A tryptophan on a β-strand anchored the site considered here, on a DUF6984 domain-containing protein from Prevotellaceae. The strands also carried a tyrosine and acidic side chains, and loops supplied a mixture of nonpolar, polar and charged groups. The binder was an antibody Fv, numbered sequentially along each chain.

Target sequence: MAIEYKNTIRRPTLEELLLIEYLAQKGQYRLEADWQQSIWVEPITEERMGPIAIAMNNGVPQKNIRSYWIADCHFYDEDGMGVAAYLLVDGTRSLCELDLWKYDDTEILSLPSSTDKFEDIPMGKSFKRW

Starting design: VH: EVQLQQSGAELVKPGASVKISCKASGYVFILRTLNWVKQSRGKSLEWIGYIEPYIGETNYNQRFKGKATLTVDKSSSTAYIQLNSLTSEDSAVYYCARQMHLQNGILEYWGQGTSVTVSS VL: DIVMTQTTSSLSASLGDRVTISCRASQDIEEYLNWYQQKPDGTVKLLLYYYDILYSGVPSRFSGSGSGTDYSLTISNLEPEDIATYYCQQEYSDTVTFGGGTKLEIK

The predicted pose of the binder on its target:
């Protein structure tokens, strides 16, 4: 049976896929060969470019769940402000969230379209979690 | 503009409870952890604990377990601290403070403080 | 708990002076040390985090230094608005602790 998704659940954008793939590799998370055809996301907030819940293998994205950070990176938004990105897994170690933090708390304008824009988080912006 | 607006001063009797509110604006409430800090008159700051509004997870300084209870109301973007079984030692100013994103303990924005006076 | 010690509880200085406020941790805190300013009206603001990173909007006359257990906040060219109490704070451990504060007065 086909899964019927809510109208807020969508495929990731190309930029979201790029960032997820980069972070998955950095965090040593194995992506299956056809992973892009079976990933679904749902915005967590009302922001246009905010954090997204992730479901792999044609699952349904789950919000309000406990998650665990496995990788992070940094990029610059169009206005020159830094943005940290974090990839998280759930209790079964399946990808469940891409989190984004723009350092001045304004809305993110765009995500990079190329991996050469991704950097390690600068000293003093790299935070411990667990 | 990020703002944390706390409820007004409280004059309470020993043994009572009090609930202090911290209303957040200027950011997406569920994305930031809120901490509470106590300052007794003429003394240093004491960390009480934090609450993560997205899943409601709390973490308390052991010294305040049983004394303080942290909650949130997502619909009103408001955090609360309830203090129970008040004594004169609970007389203090109480601050809410928003944590820098995922980093425990870097307190980026502070409320104006709420004075609690426990009088006999 | 990690004890944070600010041995100088109060100091007085003149406008334009350079002052240094010390903070010592009871163990190595790996530079997870933040500085806060509390104005006389009770207003609290973050000044520095990760020992020497200047928070956005904080004047460059504030600077931090240190490592391991020993840290300092330096305020150069004191201005009247610098009348405040300054607290160090560690966030290395799961239980956050603050120093006792250093009250700065301008004569």

At the start, heavy-chain R32, M100 and H101 lay against that tryptophan, target W101. Each variant was made from the best design so far, the incumbent, and compared with it. Every structure and every rise or fall in binding came from computation, and none was checked by experiment.

The first variant changed R to K at heavy-chain position 98, in CDR-H3, and computed binding went down. The arginine had formed a salt bridge with target D105, whereas the lysine variant could not be placed reliably. Since both residues are positive, the reach or forked hydrogen-bonding tip of arginine probably mattered as well as its charge.

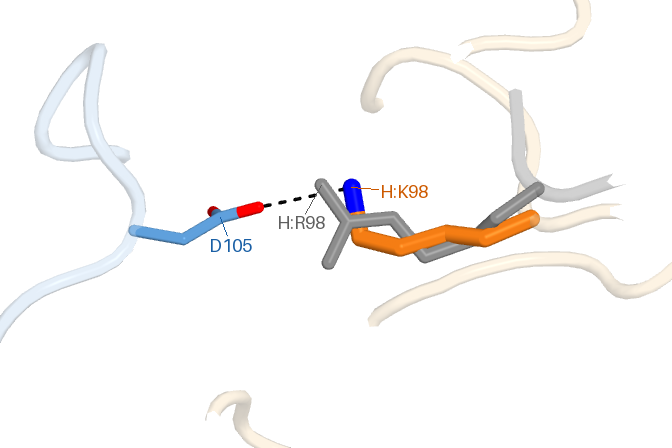
R to K at heavy-chain position 98 is shown beside target D105, with the old side chain gray, the new one orange and the target blue. Each close-up shows one of several predicted models, with close polar atoms joined by dashes; the discussion ignores those that don't recur across predictions.

Two heavy-chain edits came together, I to F at position 55 and L to Y at position 102, and the predicted effect was strongly negative. In CDR-H2, I55 had rested on target N64, I65 and R66, while L102 in CDR-H3 had met target Y86. No dependable complex emerged. Either new ring may have been too bulky, but their effects could not be separated.

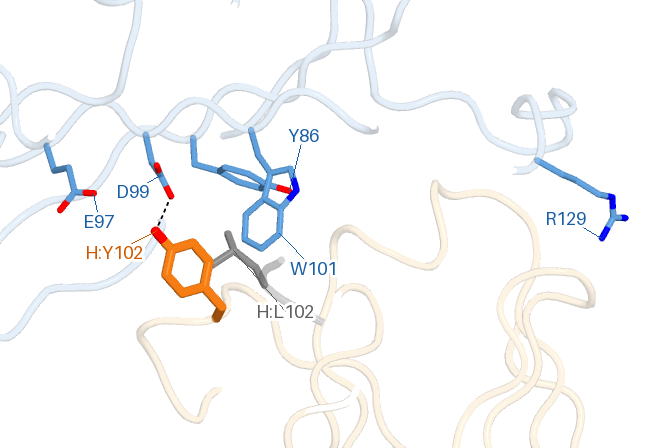
L to Y at heavy-chain position 102 is shown with target Y86, E97, D99 and W101.

With L to I at heavy-chain position 31, computed binding fell sharply. This CDR-H1 leucine had fitted against target T45 and P51, and the variant's placement was uncertain. Isoleucine has the same size but branches nearer the backbone, which suggests that this loop surface was sensitive to shape.

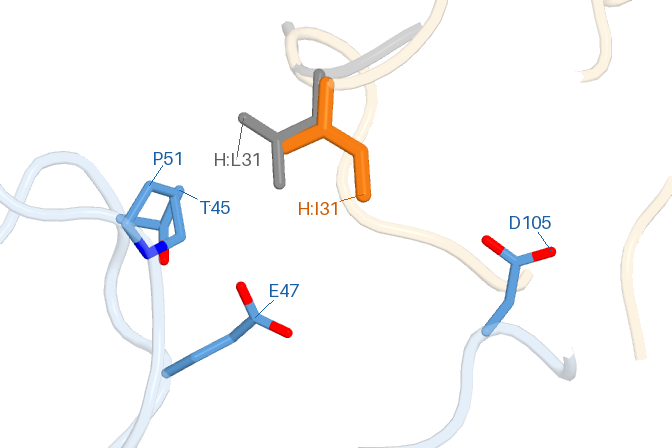
L to I at heavy-chain position 31 is overlaid on the earlier pose, near target T45 and P51.

Changing L to Y at heavy-chain position 31 had a negative predicted effect. No trustworthy model showed how the larger, more polar ring would meet target T45 and P51. Taken with isoleucine, it pointed to a fit particular to leucine, which was retained.

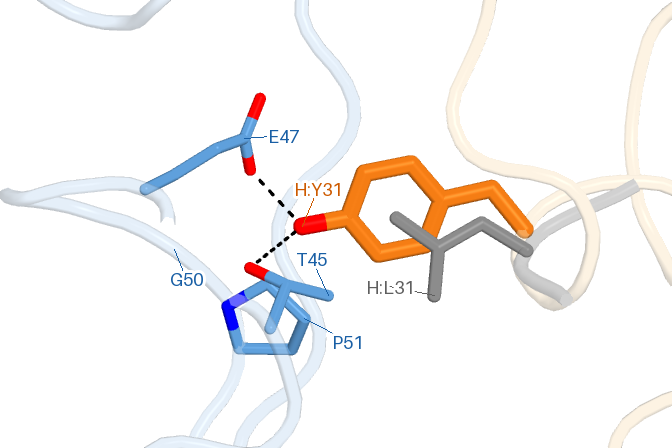
L to Y at heavy-chain position 31 appears with target T45, E47, G50 and P51.

The next variant combined I to F at heavy-chain position 30 with Y to L at heavy-chain position 54, and computed binding went far down. I30 had only grazed target I44. Y54, in CDR-H2, had lain against target I44 and N64 and hydrogen-bonded to the N64 backbone. A leucine side chain cannot make that bond, a plausible cost, although paired edits and an unresolved pose left the cause open.

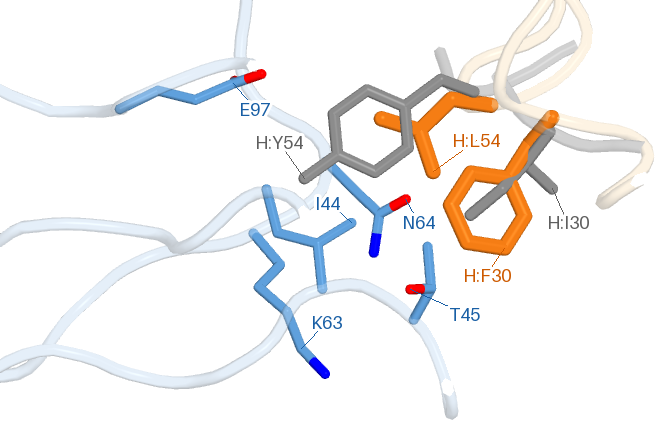
I to F at heavy-chain position 30 and Y to L at position 54 are overlaid on the earlier pose, near target I44 and N64.

For H to E at heavy-chain position 101, the predicted effect was large and negative. The CDR-H3 histidine had nestled against target Y86 and W101. Glutamate, which yielded no reliable pose, has no ring to offer these aromatics and may also have been repelled by nearby target D99.

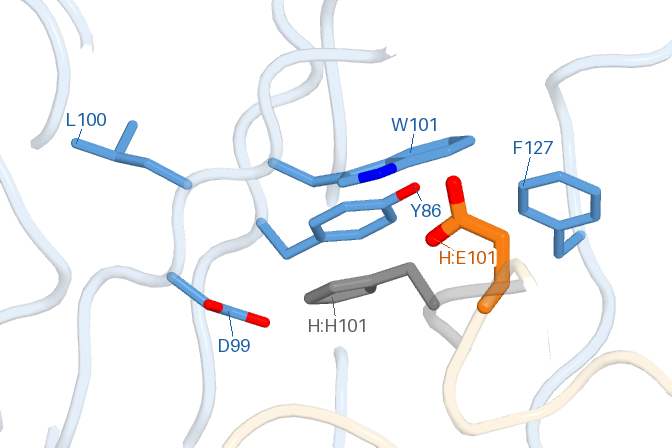
H to E at heavy-chain position 101 is overlaid on the earlier pose, among target Y86, D99 and W101.

In CDR-L1, Y to I at light-chain position 32 sent computed binding steeply down. The tyrosine had leaned on target K128. An aromatic face can support a long basic side chain, perhaps better than a compact branched one can, though the new contacts could not be established.

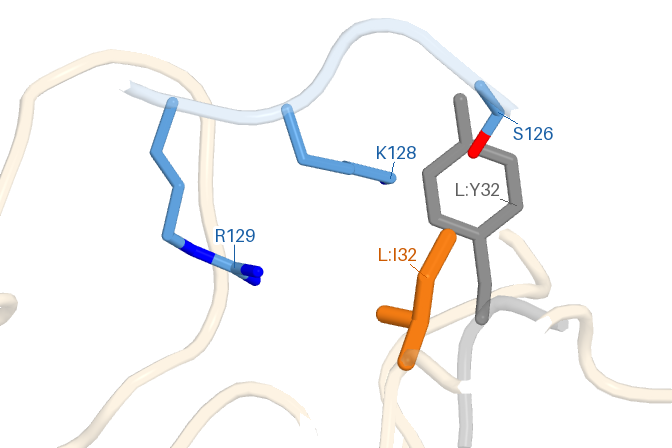
Y to I at light-chain position 32 is drawn with target S126, K128 and R129.

An edit of L to R at heavy-chain position 102 raised computed binding. Where leucine had simply touched target Y86, arginine formed salt bridges with target E97 and D99. The gain probably came from giving these strand carboxylates a polar partner. This variant became the incumbent.

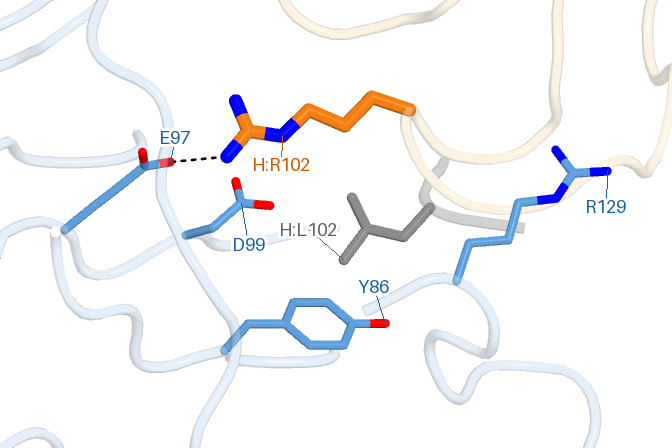
L to R at heavy-chain position 102 is shown with target Y86, E97, D99 and R129.

Shortening E to D at light-chain position 91, in CDR-L3, had a strongly negative predicted effect. Glutamate had made only glancing contact with target K128, and the aspartate variant had no well-defined pose. The contacts did not explain so large a loss.

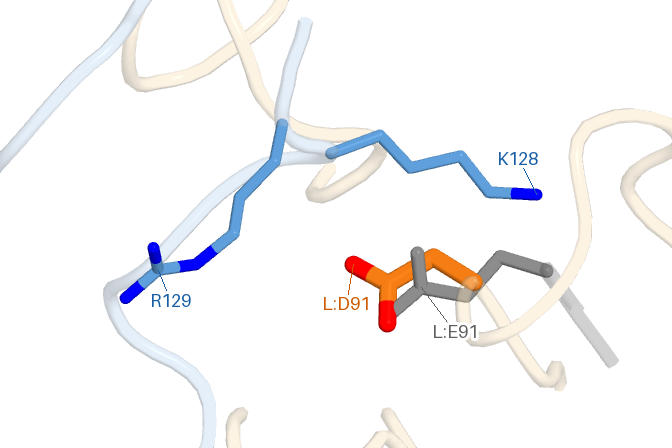
E to D at light-chain position 91 appears beside target K128 and R129.

When the edit was Y to R at heavy-chain position 54, computed binding went up. Arginine kept the packing against target I44 and exchanged the N64 contacts for a salt bridge to target E97. Its hydrocarbon stem and charged tip apparently suited this mixed surface, which the leucine tried earlier could have served only in part. A hydrogen bond that heavy-chain H101 had by then formed with target D99 was lost. R54 was carried forward alongside R102.

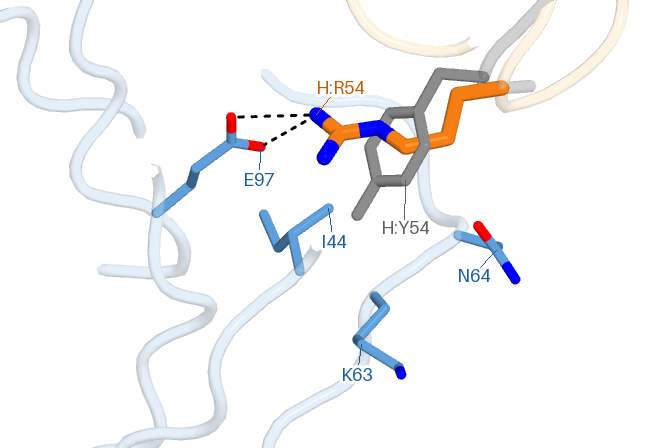
Y to R at heavy-chain position 54 is drawn with target I44, K63, N64 and E97.

The predicted effect of E to S at light-chain position 91 was positive. A backbone hydrogen bond at this position switched from target K128 to W130. Elsewhere, heavy-chain H101 regained its bond to target D99, and light-chain Y49 settled against target G124. Because aspartate had fared badly, shortening alone was an unlikely explanation; a side chain both small and neutral may have let the loops sit better. S91 joined the incumbent.

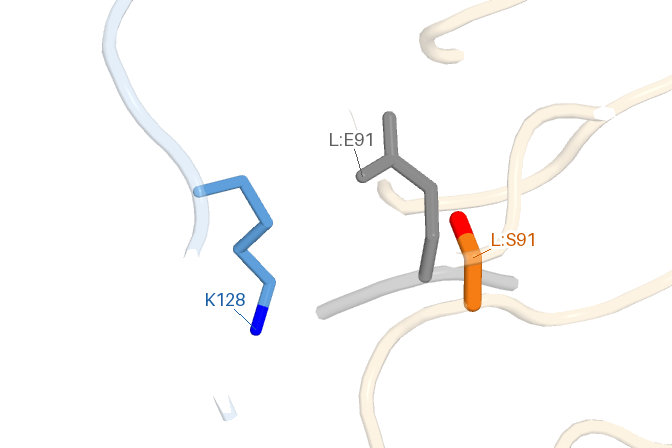
E to S at light-chain position 91 is shown beside target K128.

Changing R to H at heavy-chain position 102 left computed binding about the same. Both residues packed against target Y86 and F127 and shared a main-chain hydrogen bond with target K128. Histidine replaced the salt bridges with a hydrogen bond to target D99 and avoided the close approach of like charges at target R129. Heavy-chain R54 and light-chain S91 also gained hydrogen bonds. These changes may have balanced out, implying that a full positive charge was dispensable here. The incumbent kept R102.

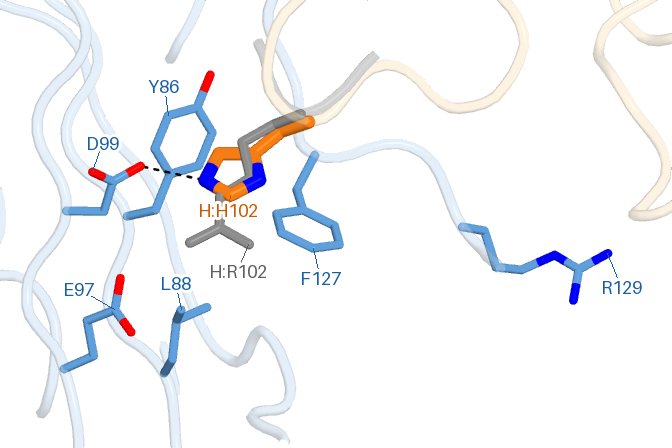
R to H at heavy-chain position 102 appears with target Y86, E97, D99, F127 and R129.

For E to W at heavy-chain position 57, in CDR-H2, the predicted effect was roughly neutral. A salt bridge with target R66 gave way to packing against the same residue, as an arginine can pair with either a carboxylate or a ring. Heavy-chain R54 and Q103 gained contacts with target K63 and F127, respectively, while heavy-chain V28 left target T45 and E47. The exchange brought no clear advantage, and E57 stayed.

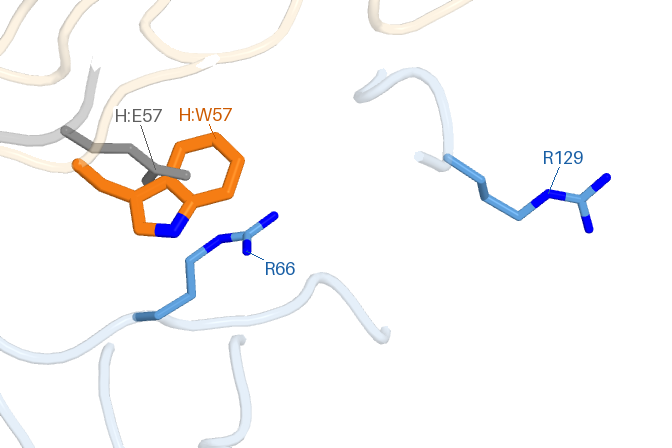
E to W at heavy-chain position 57 is drawn with target R66 and R129.

With R to Y at heavy-chain position 32, computed binding dropped a long way. The CDR-H1 arginine had made a salt bridge to target D105, and no convincing pose was found for tyrosine. The lost charge pair, the bulky ring beside target W101, or both could have been responsible.

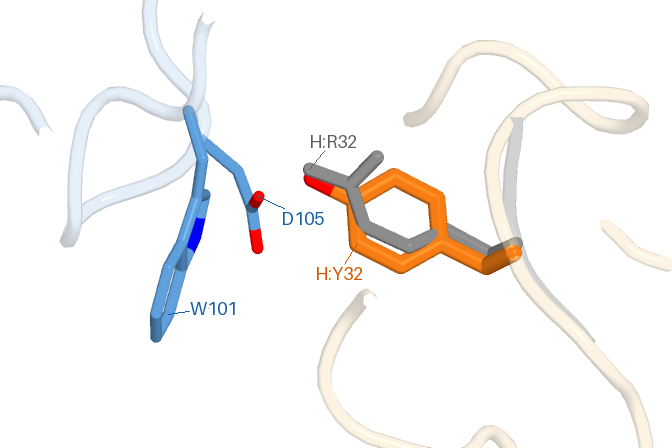
R to Y at heavy-chain position 32 is overlaid on the earlier pose, near target W101 and D105.

Another variant paired R to H at heavy-chain position 32 with L to M at heavy-chain position 34, and computed binding went up. H32 gave up the salt bridge and only brushed target W101 and D105, while position 34 had no persistent target contact before or after. The binder shifted, bringing heavy-chain V2 and Y27 against target D105 and heavy-chain R102 against target W69. Light-chain contacts with target M123, K125 and K128 were lost.

The new seating may explain the gain, but neither edit could be credited alone. The salt bridge at position 32 was evidently expendable in this setting, so tyrosine's difficulty may have been its size. Both edits were carried forward.

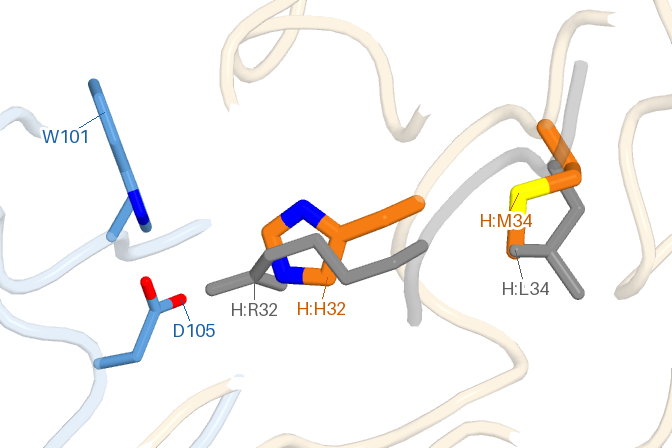
R to H at heavy-chain position 32 and L to M at position 34 are shown with target W101 and D105.

Combining R to H at heavy-chain position 54 with H to Y at heavy-chain position 101 had a strongly negative predicted effect. R54 had linked target I44 and E97, and H101 had touched target Y86 and W101 while hydrogen-bonding to D99. Histidine might have fallen short of E97, or tyrosine might have crowded the aromatics. Without a credible pose or separate edits, these explanations could not be distinguished, and the incumbent stood.

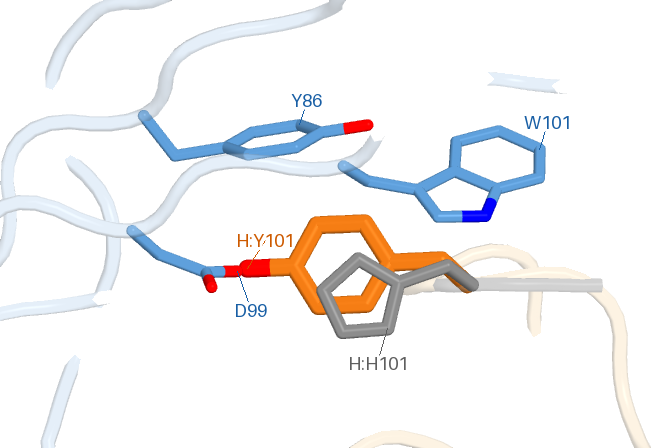
H to Y at heavy-chain position 101 is overlaid on the earlier pose, among target Y86, D99 and W101.

The best design overall thus carried heavy-chain H32, M34, R54 and R102 with light-chain S91. Its computed binding was far above that of the start, and its interface was modelled with confidence.

Final design: VH: EVQLQQSGAELVKPGASVKISCKASGYVFILHTMNWVKQSRGKSLEWIGYIEPRIGETNYNQRFKGKATLTVDKSSSTAYIQLNSLTSEDSAVYYCARQMHRQNGILEYWGQGTSVTVSS VL: DIVMTQTTSSLSASLGDRVTISCRASQDIEEYLNWYQQKPDGTVKLLLYYYDILYSGVPSRFSGSGSGTDYSLTISNLEPEDIATYYCQQSYSDTVTFGGGTKLEIK

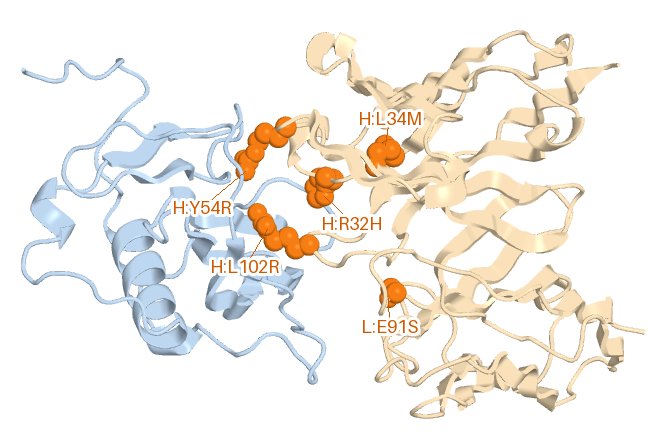
The whole final complex is shown with the target pale blue, the binder pale orange and the side chains that differ from the start as orange spheres.

Against this target, the predictions favored side chains that combined packing with a polar bond to the acidic strand residues E97 and D99. On the heavy chain, that meant arginine at 54, histidine at 101, and arginine or histidine at 102, with M100 and H101 covering target W101. The target loops were best served by heavy-chain leucine at 31 against T45 and P51, arginine at 98 against D105, the retained isoleucine at 55 against N64 and I65, and glutamate or tryptophan at 57 against R66. Heavy-chain H32 and M34 were favored as a pair. On the light chain, the preferences were a small neutral residue at 91 and tyrosine at 32, which finally lay against target F127 and R129.

The predictions argued against glutamate at heavy-chain 101, aspartate at light-chain 91, and tyrosine at heavy-chain 31 or 32. They also warned against assuming that similar residues are interchangeable, since lysine at heavy-chain 98 kept the charge, isoleucine at heavy-chain 31 kept the size, and both lowered computed binding.